Scientist: The target is the TnpV protein from Bacillota.

Target sequence: MRTEPLMNFSYRQGENGMMYPELQISENPQTDRMPVGRYGKLWKEYMMEKHPHRLSELVAQGKVKEVILKVDEEAEQRKERLIQQFLLKQPMPDTEDTMERAGHMNSLTKQAEEIVLDELVMKVR

Starting nanobody sequence: QVQLVESGGGVVQPGRSLRLSCAASGFIPFFIETGWYRQAPGKQRELVARIYTVTGQTNYADSVKGRFTISRDNSKNTMYLQMNSLKPEDTAVYYCAAETYGSFSGYTFHWGQGTQVTVSS

This is the structural model for those sequences.
């Protein structure tokens, strides 16, 4: 069976009927119930390095967490749309080999990630 | 998370037809490929039919070609397996399955709980 639930920062826990006990936990407190994703963290690091004065303004306004979450959401949605477009032009291989299918998805995900980093994450807000 | 629920199984005589349904509920991800698998007692689970959702291309096991038809209704998030000219060797638990991509969850694979199909005199 090809069940591959993964531990991620932004998991929503779900189970099929199989009893593989995989624990995917959000650690965020009530005010931060949505986990901070990788892209929001990268955006903050980018801002600290390249635009520290603008980041300081956002800190003073109390807006940093809001922007982090928005970057996370926009980046993940864009990545999903890119992967859909890629799957039209580079279809899943016609094989039952799970490693080959997963490798294809990993390649497309990395291609989409490069675009998202450039378009949405490494940008001033 | 998406949940997949099969229905439409039952006991039928040889030569009859059944239509299985697989309804998706919960948070609906992007479906890459969906399909039906079956497992007879004492045998390995085998592919019956699949559809690549991006293009609609279908593949069938040789043992069911010409008798079974897989289809989707996107408006209901439901996949179907029309099974015609059923034979005793089609007796099995039928599972729907999906490969998906979602925001934050990434690439994942999902199974339904299965529905029993029994073809006997």
């Amino acid at each position: 069976m090809r069940t591959e639930p993964l531990m991620n920062f932004s998991y929503r826990q779900g189970e099929n009927g199989m009893m593989y006990p995989e624990l995917q936990i959000s650690e965020n407190p009530q005010t931060d119930r949505m986990p901070v994703g990788r892209y929001g963290k990268l955006w903050k690091e980018y801002m600290m390095e390249k635009h520290p004065h603008r980041l300081s303004e956002l800190v003073a306004q109390g807006k940093v967490k809001e922007v982090i979450l928005k970057v996370d959401e926009e980046a993940e949605q864009r990545k999903e749309r890119l992967i859909q477009q890629f799957l039209l032009k580079q279809p899943m291989p016609d094989t039952e080999d799970t490693m080959e299918r997963a490798g294809h998805m990993n390649s497309l995900t990395k291609q989409a990630e490069e675009i998202v980093l450039d378009e949405l994450v490494m940008k001033v807000r | 998370q998406v949940q997949l629920v099969e229905s439409g199984g039952g006991v039928v005589q040889p030569g009859r037809s059944l239509r299985l349904s697989c309804a998706a509920s919960g948070f609906i991800p992007f479906f890459i490929e969906t399909g039906w698998y079956r497992q007879a007692p004492g045998k390995q689970r085998e592919l019956v039919a699949r559809i690549y959702t991006v293009t609609g291309q279908t593949n069938y096991a040789d043992s069911v070609k010409g008798r079974f038809t897989i289809s989707r209704d996107n408006s209901k998030n439901t996949m179907y397996l029309q099974m015609n000219s059923l034979k005793p060797e089609d007796t099995a638990v039928y599972y729907c399955a999906a490969e998906t991509y979602g925001s934050f969850s990434g690439y994942t694979f999902h199974w339904g709980q299965g529905t029993q199909v029994t073809v006997s005199s």

Colleague: All structures here are computed, so every effect on binding is a prediction rather than a measurement.

Scientist: With residues numbered sequentially along each chain, the first design makes the binder edits F30G and Y101T. What do they do?

Colleague: Phe30 in CDR1 rests against target Gln84, and Tyr101 in CDR3 against target Glu80 and Ile83. The pair is expected to hurt badly. No reliable binding pose emerges, probably because small residues cannot cover the helix as the rings do, though neither edit can be blamed alone.

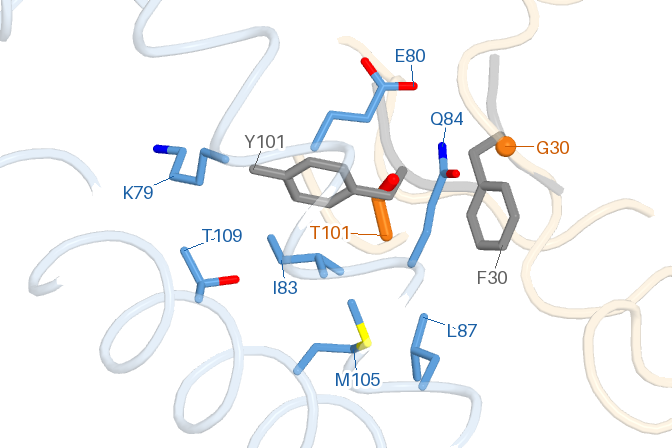
F30G and Y101T are overlaid on the earlier pose near target Glu80, Ile83 and Gln84, with old side chains gray, new ones orange and target residues blue. Throughout, dashed lines are the polar contacts of just the one model drawn; a bond that most other predictions lack is treated as absent in the text.

Scientist: Back on the starting design, what about Y101L with F109V?

Colleague: Tyr101 lies against target Glu80 and Ile83, while Phe109, also in CDR3, has no steady contact. These edits are expected to hurt severely, leaving the binder without a trustworthy placement. Leucine may be a poor substitute for the ring, but Val109 could also contribute.

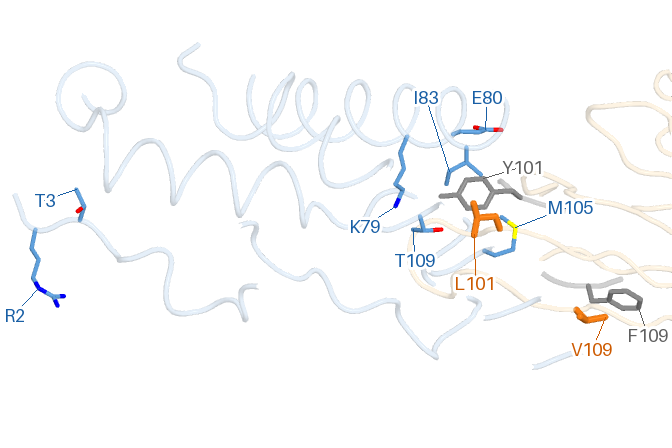
Y101L and F109V are shown with target Lys79, Glu80, Ile83 and Met105.

Scientist: How does F104Y with F109Q fare?

Colleague: Neither CDR3 phenylalanine holds a steady contact, and little change is expected, so the starting design stays. In a shifted pose, Tyr104 meets target Asp32, Arg33 and Met34, Gln109 grazes target Thr98, and framework Tyr37 hydrogen bonds to target Glu96. Extra contacts do not necessarily improve a design.

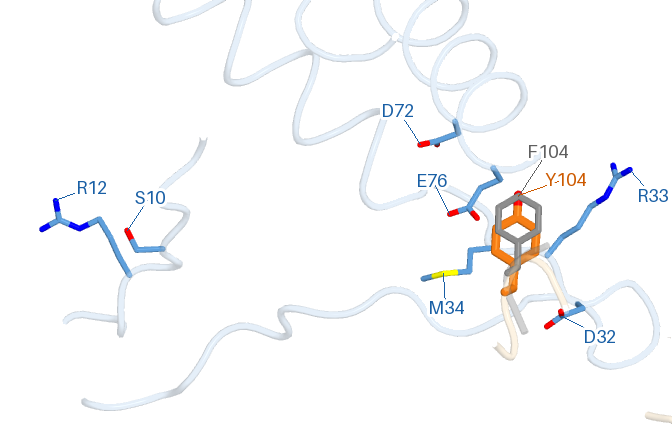
F104Y appears beside target Asp32, Arg33 and Met34.

Scientist: And E99Q with S105G, both in CDR3?

Colleague: Glu99 forms a salt bridge with target Arg101, and Ser105 has no regular partner. This design is expected to hurt a great deal, with no dependable pose. Glutamine removes the bridge's negative charge and glycine may loosen the loop, so either could be responsible.

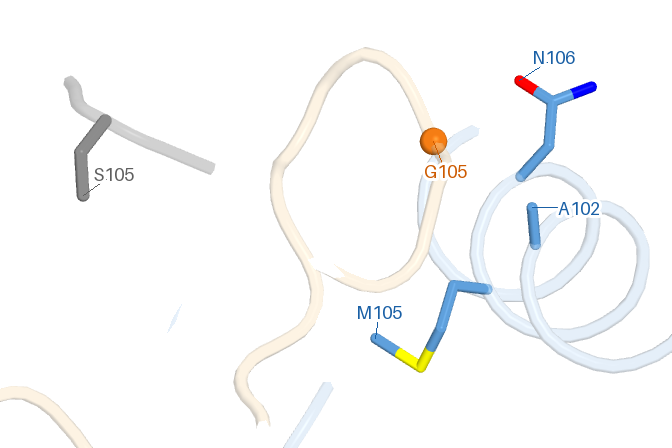
S105G is overlaid on the earlier pose near target Ala102, Met105 and Asn106.

Scientist: What happens with F104H and F109D?

Colleague: Both phenylalanines lack steady target contacts. Replacing them this way is expected to hurt sharply, and the binder's position becomes uncertain. Lost contacts don't explain it. Since tyrosine and glutamine are tolerated here, these particular replacements may upset the loop's shape or charge.

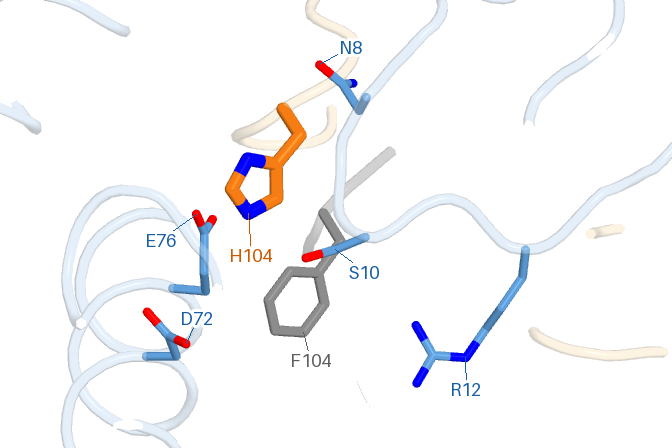
F104H is overlaid on the earlier pose near target Arg12, Asp72 and Glu76.

Scientist: What does T100S do alone?

Colleague: Thr100 in CDR3 makes no lasting contact, and the edit is expected to be neutral. Ser100 makes none either, suggesting the methyl group matters little. As the pose shifts, binder Tyr101 reaches target Met105 and binder Arg50 moves away from target Arg101, but the edit isn't kept.

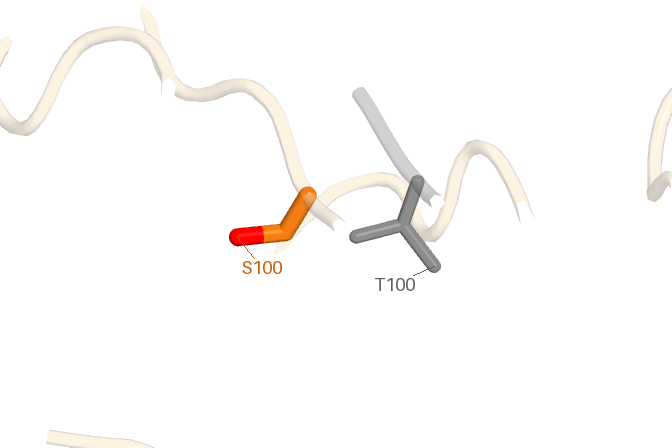
T100S is shown with no target residue close enough to draw.

Scientist: And G102D, further along that loop?

Colleague: Gly102 has no stable partner on the target. Aspartate is expected to neither help nor hurt. It only brushes target Glu80, perhaps too lightly for repulsion to matter, while a shift brings binder Phe30 against target Leu87. The start remains the best design so far.

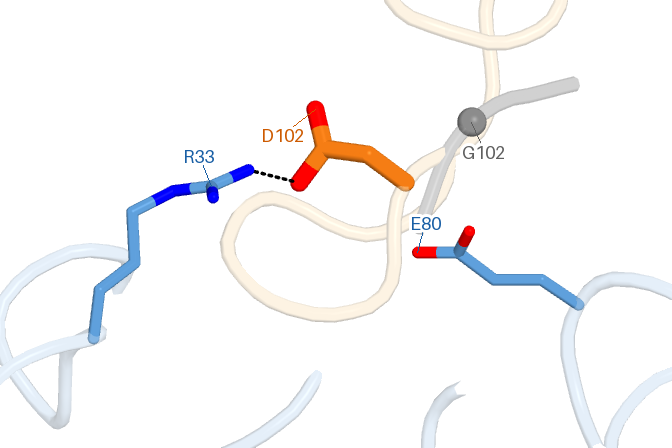
G102D is shown with target Arg33 and Glu80.

Scientist: Suppose Y52M is combined with Y101R.

Colleague: Tyr52 in CDR2 hydrogen bonds to the target backbone at Leu87 and Met92 and sits against Pro91 and Met92. Binder Tyr101 covers target Glu80 and Ile83. The combination is expected to hurt greatly, and no convincing pose remains. Flexible chains may fit these surfaces less well than rings, though the two effects can't be separated.

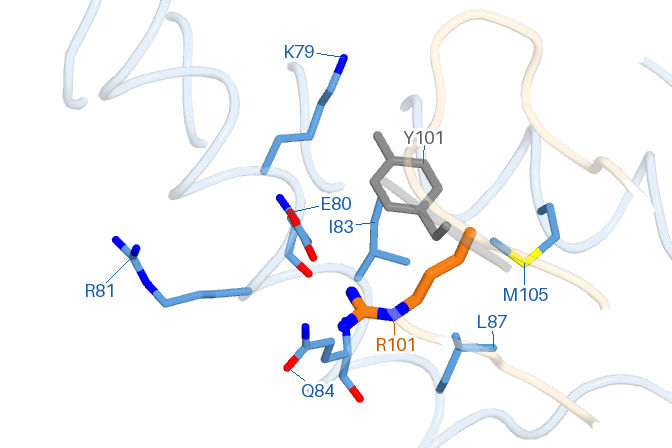
Y101R is overlaid on the earlier pose near target Lys79, Glu80 and Ile83.

Scientist: What about E33M in CDR1?

Colleague: Glu33 makes a salt bridge with target Arg101. Methionine is expected to help, making this the best design so far. Met33 only skims that arginine, and the pose shifts so that binder Tyr52 hydrogen bonds to it, giving up its backbone bonds and its contact with target Pro91. The new arrangement may suit the arginine better, but the contacts alone don't explain the gain.

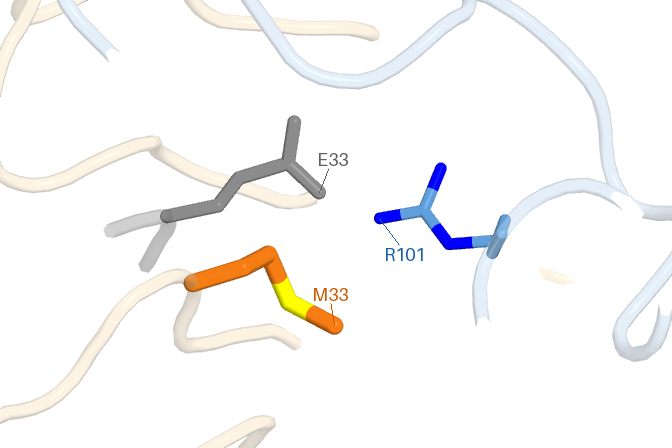
E33M is shown beside target Arg101.

Scientist: With Met33 carried forward, what does S103R do?

Colleague: Ser103 in CDR3 now lies against target Glu76. The edit is expected to help and joins E33M in the best design so far. With a shift in pose, Arg103 keeps that contact and adds a salt bridge to target Glu73. A long, positive side chain likely suits this acidic stretch of helix.

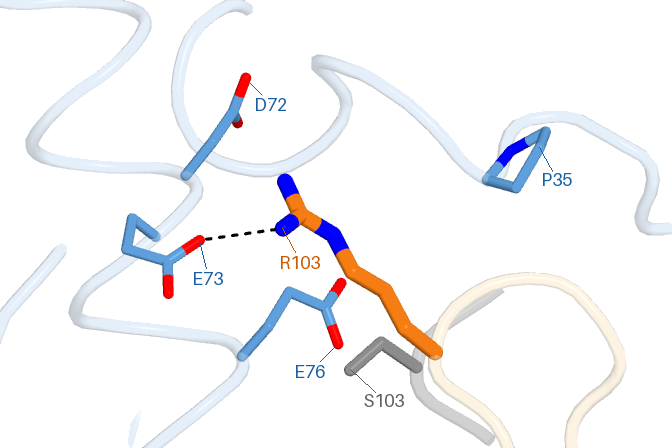
S103R is shown near target Glu73 and Glu76, with the old binder overlaid on the new pose.

Scientist: How does Y52F compare with that design?

Colleague: Tyr52 touches target Met92 and hydrogen bonds to target Arg101. Removing its hydroxyl is expected to hurt badly. Phe52 still meets the methionine, but the bond is gone and the binder adopts a different pose, suggesting that the hydroxyl helps set its orientation.

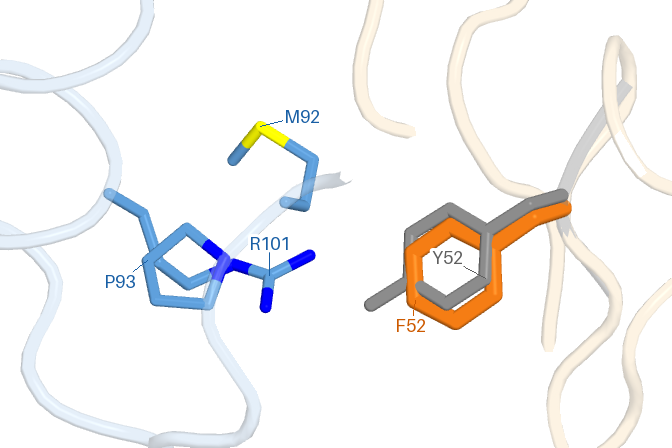
Y52F is shown with target Met92, Pro93 and Arg101.

Scientist: And F109R by itself?

Colleague: Phe109 still has no steady contact. Arginine here is expected to hurt severely. The pose changes, and Arg109 sits close to target Arg101, so repulsion between positive charges is a plausible cause.

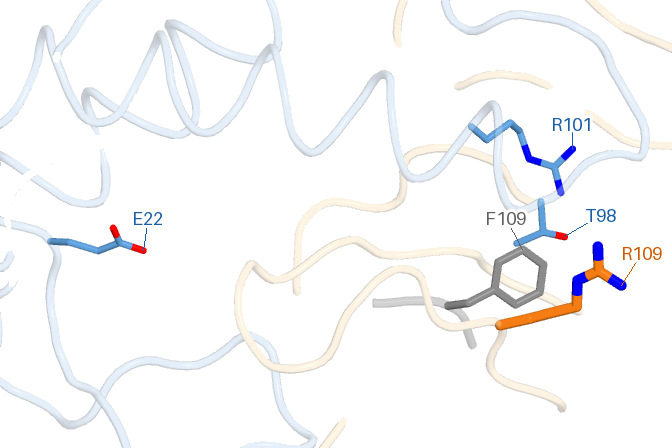
F109R appears with target Glu22, Thr98 and Arg101.

Scientist: What does R50Q do in CDR2?

Colleague: Arg50 forms salt bridges with target Asp94 and Glu96, while also lying near the positive target Arg101. The edit is expected to hurt. Gln50 holds no steady contact, and the lost bridges probably outweigh any relief from repulsion. In the shifted pose, binder Ile32 trades target Leu87 for Met92, binder Phe30 picks up that leucine, and binder Tyr101 leaves target Glu80.

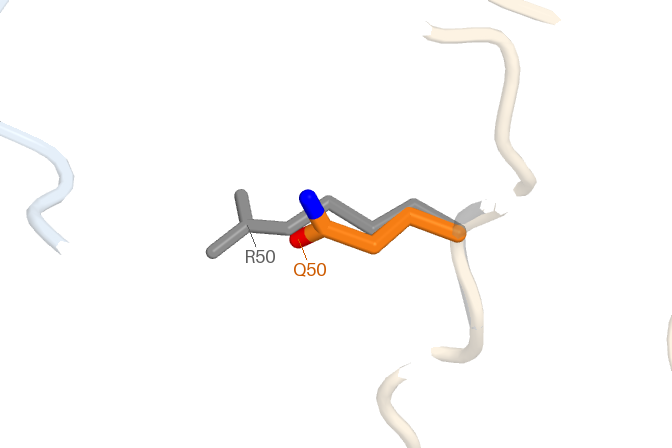
R50Q is shown with the old binder overlaid on the new pose and no target residue close enough to draw.

Scientist: How about I28V in CDR1?

Colleague: Ile28 has no consistent target contact, and no real change is expected. Val28 has none either, which may be why the shorter chain is tolerated. A shift lets binder Tyr37 hydrogen bond to target Glu96, but the edit isn't carried forward.

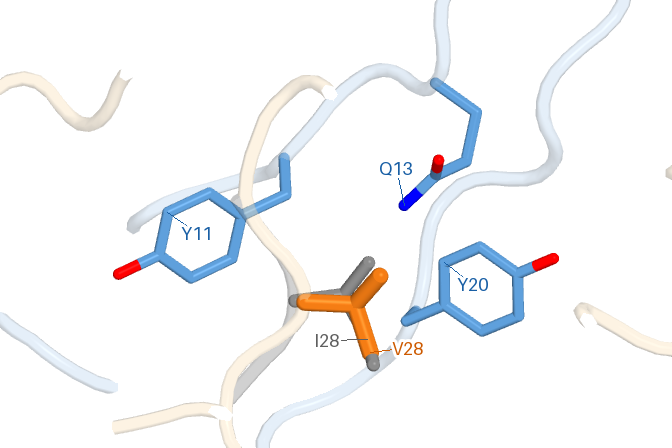
I28V is shown near target Tyr11, Gln13 and Tyr20, with the old binder overlaid on the new pose.

Scientist: What comes of Y52G?

Colleague: Tyr52 supplies the contact with target Met92 and the bond to target Arg101. Glycine is expected to hurt, though less than phenylalanine does. Gly52 has no steady contact, and the binder sits differently. Both results fit a role for the hydroxyl, but the contacts don't explain why keeping the bare ring costs more.

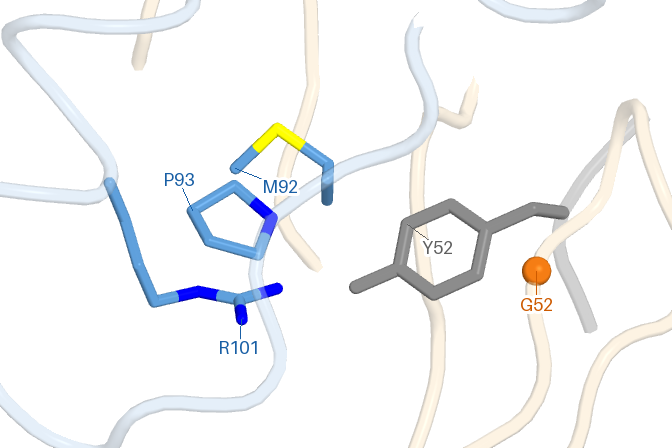
Y52G is shown with target Met92, Pro93 and Arg101.

Scientist: And P29S together with T108S?

Colleague: Neither Pro29 in CDR1 nor Thr108 in CDR3 steadily touches the target. The pair is expected to help, and both enter the best design so far. Ser29 rests against target Glu80 and hydrogen bonds to it, while Ser108 has no regular partner. The pose shifts, adding a salt bridge from binder Arg103 to target Glu80, a contact from binder Phe30 to target Ile83, and a hydrogen bond from binder Tyr37 to target Glu96. Better pairing around Glu80 may explain the gain, but neither edit is tested alone.

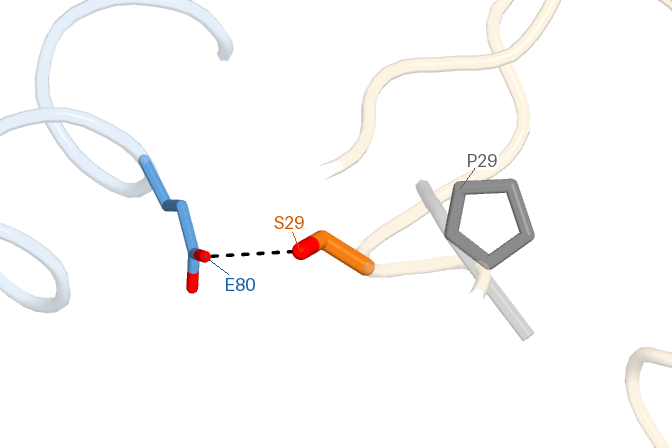
P29S is shown beside target Glu80, with the old binder overlaid on the new pose.

Scientist: From there, what does R103N do?

Colleague: Arg103 bridges to target Glu73 and Glu80 and lies along Glu76 and Glu80. Asparagine is expected to hurt. It keeps only the Glu76 contact, and as the pose shifts, binder Ser29 and Tyr101 also lose target Glu80. A short, neutral side chain apparently cannot hold the binder against these glutamates as well.

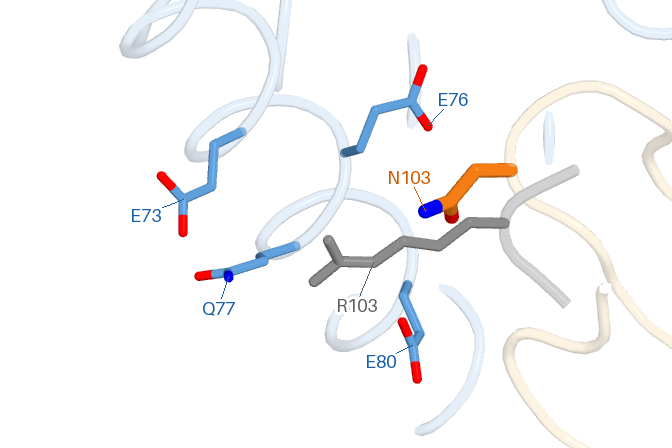
R103N is shown with target Glu73, Glu76, Gln77 and Glu80.

Scientist: What about R103S with F104Y?

Colleague: Arg103 engages those same three glutamates, while Phe104 has no steady partner. Together the edits are expected to hurt. In a shifted pose, Ser103 retains only target Glu76, Tyr104 grazes target Pro35, and binder Ile32 gains target Met92. The lost salt bridges are the likelier cause, since the single edits at position 103 also favor arginine.

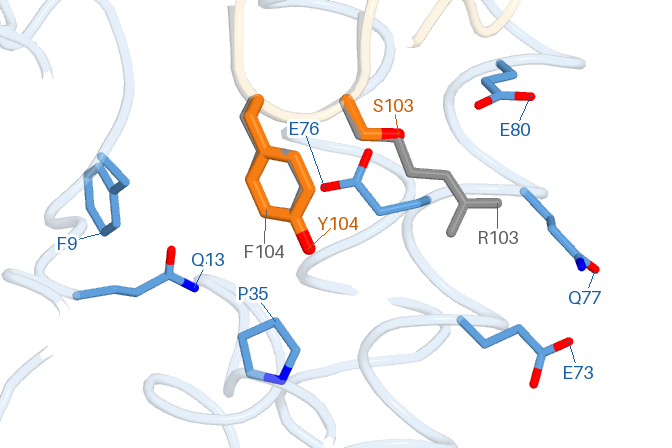
R103S and F104Y appear with target Pro35, Glu73, Glu76 and Glu80.

Scientist: Which design is best overall?

Colleague: The one carrying P29S, E33M, S103R and T108S. Together these are expected to help greatly relative to the start, and the interface is predicted with confidence.

Final sequence: QVQLVESGGGVVQPGRSLRLSCAASGFISFFIMTGWYRQAPGKQRELVARIYTVTGQTNYADSVKGRFTISRDNSKNTMYLQMNSLKPEDTAVYYCAAETYGRFSGYSFHWGQGTQVTVSS

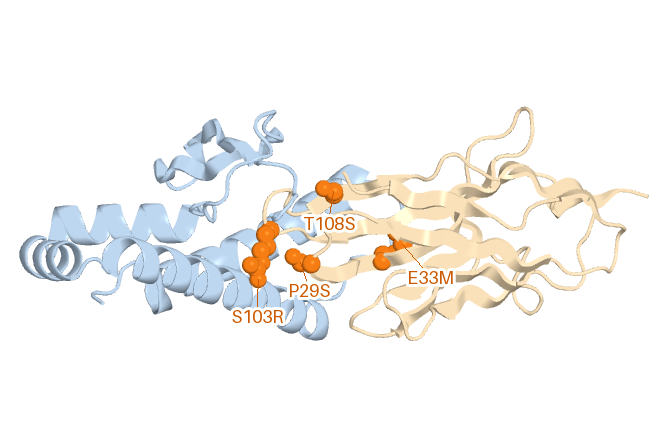
The whole final complex shows the target in pale blue and the binder in pale orange, with side chains that differ from the start as orange spheres.

Scientist: So what does this target want from a binder?

Colleague: The predictions favor complementary charges and hydrogen bonds around a hydrophobic center. On the acidic helix, they favor a long, positive Arg103 reaching target Glu73 and Glu80, with a small, polar Ser29 also bonding to Glu80. At the target's loop, binder Arg50 pairs with Asp94 and Glu96, supported by binder Tyr37. Target Arg101 is met by the binder's acidic Glu99 and the hydroxyl of Tyr52, while methionine is preferred to glutamate at binder position 33.

Between these sites, the modeled binder uses the aromatic and aliphatic side chains of Phe30, Ile32, Val54, Tyr101 and Tyr107 to cover target Ile83, Leu87, Leu88 and Met105.

The predictions argue against losing the binder's Tyr52, neutralizing Arg50 or Arg103, or placing arginine at 109. They also suggest caution in replacing Phe30, Glu99 or Tyr101, or putting histidine at 104 and aspartate at 109, although that evidence comes only from paired edits.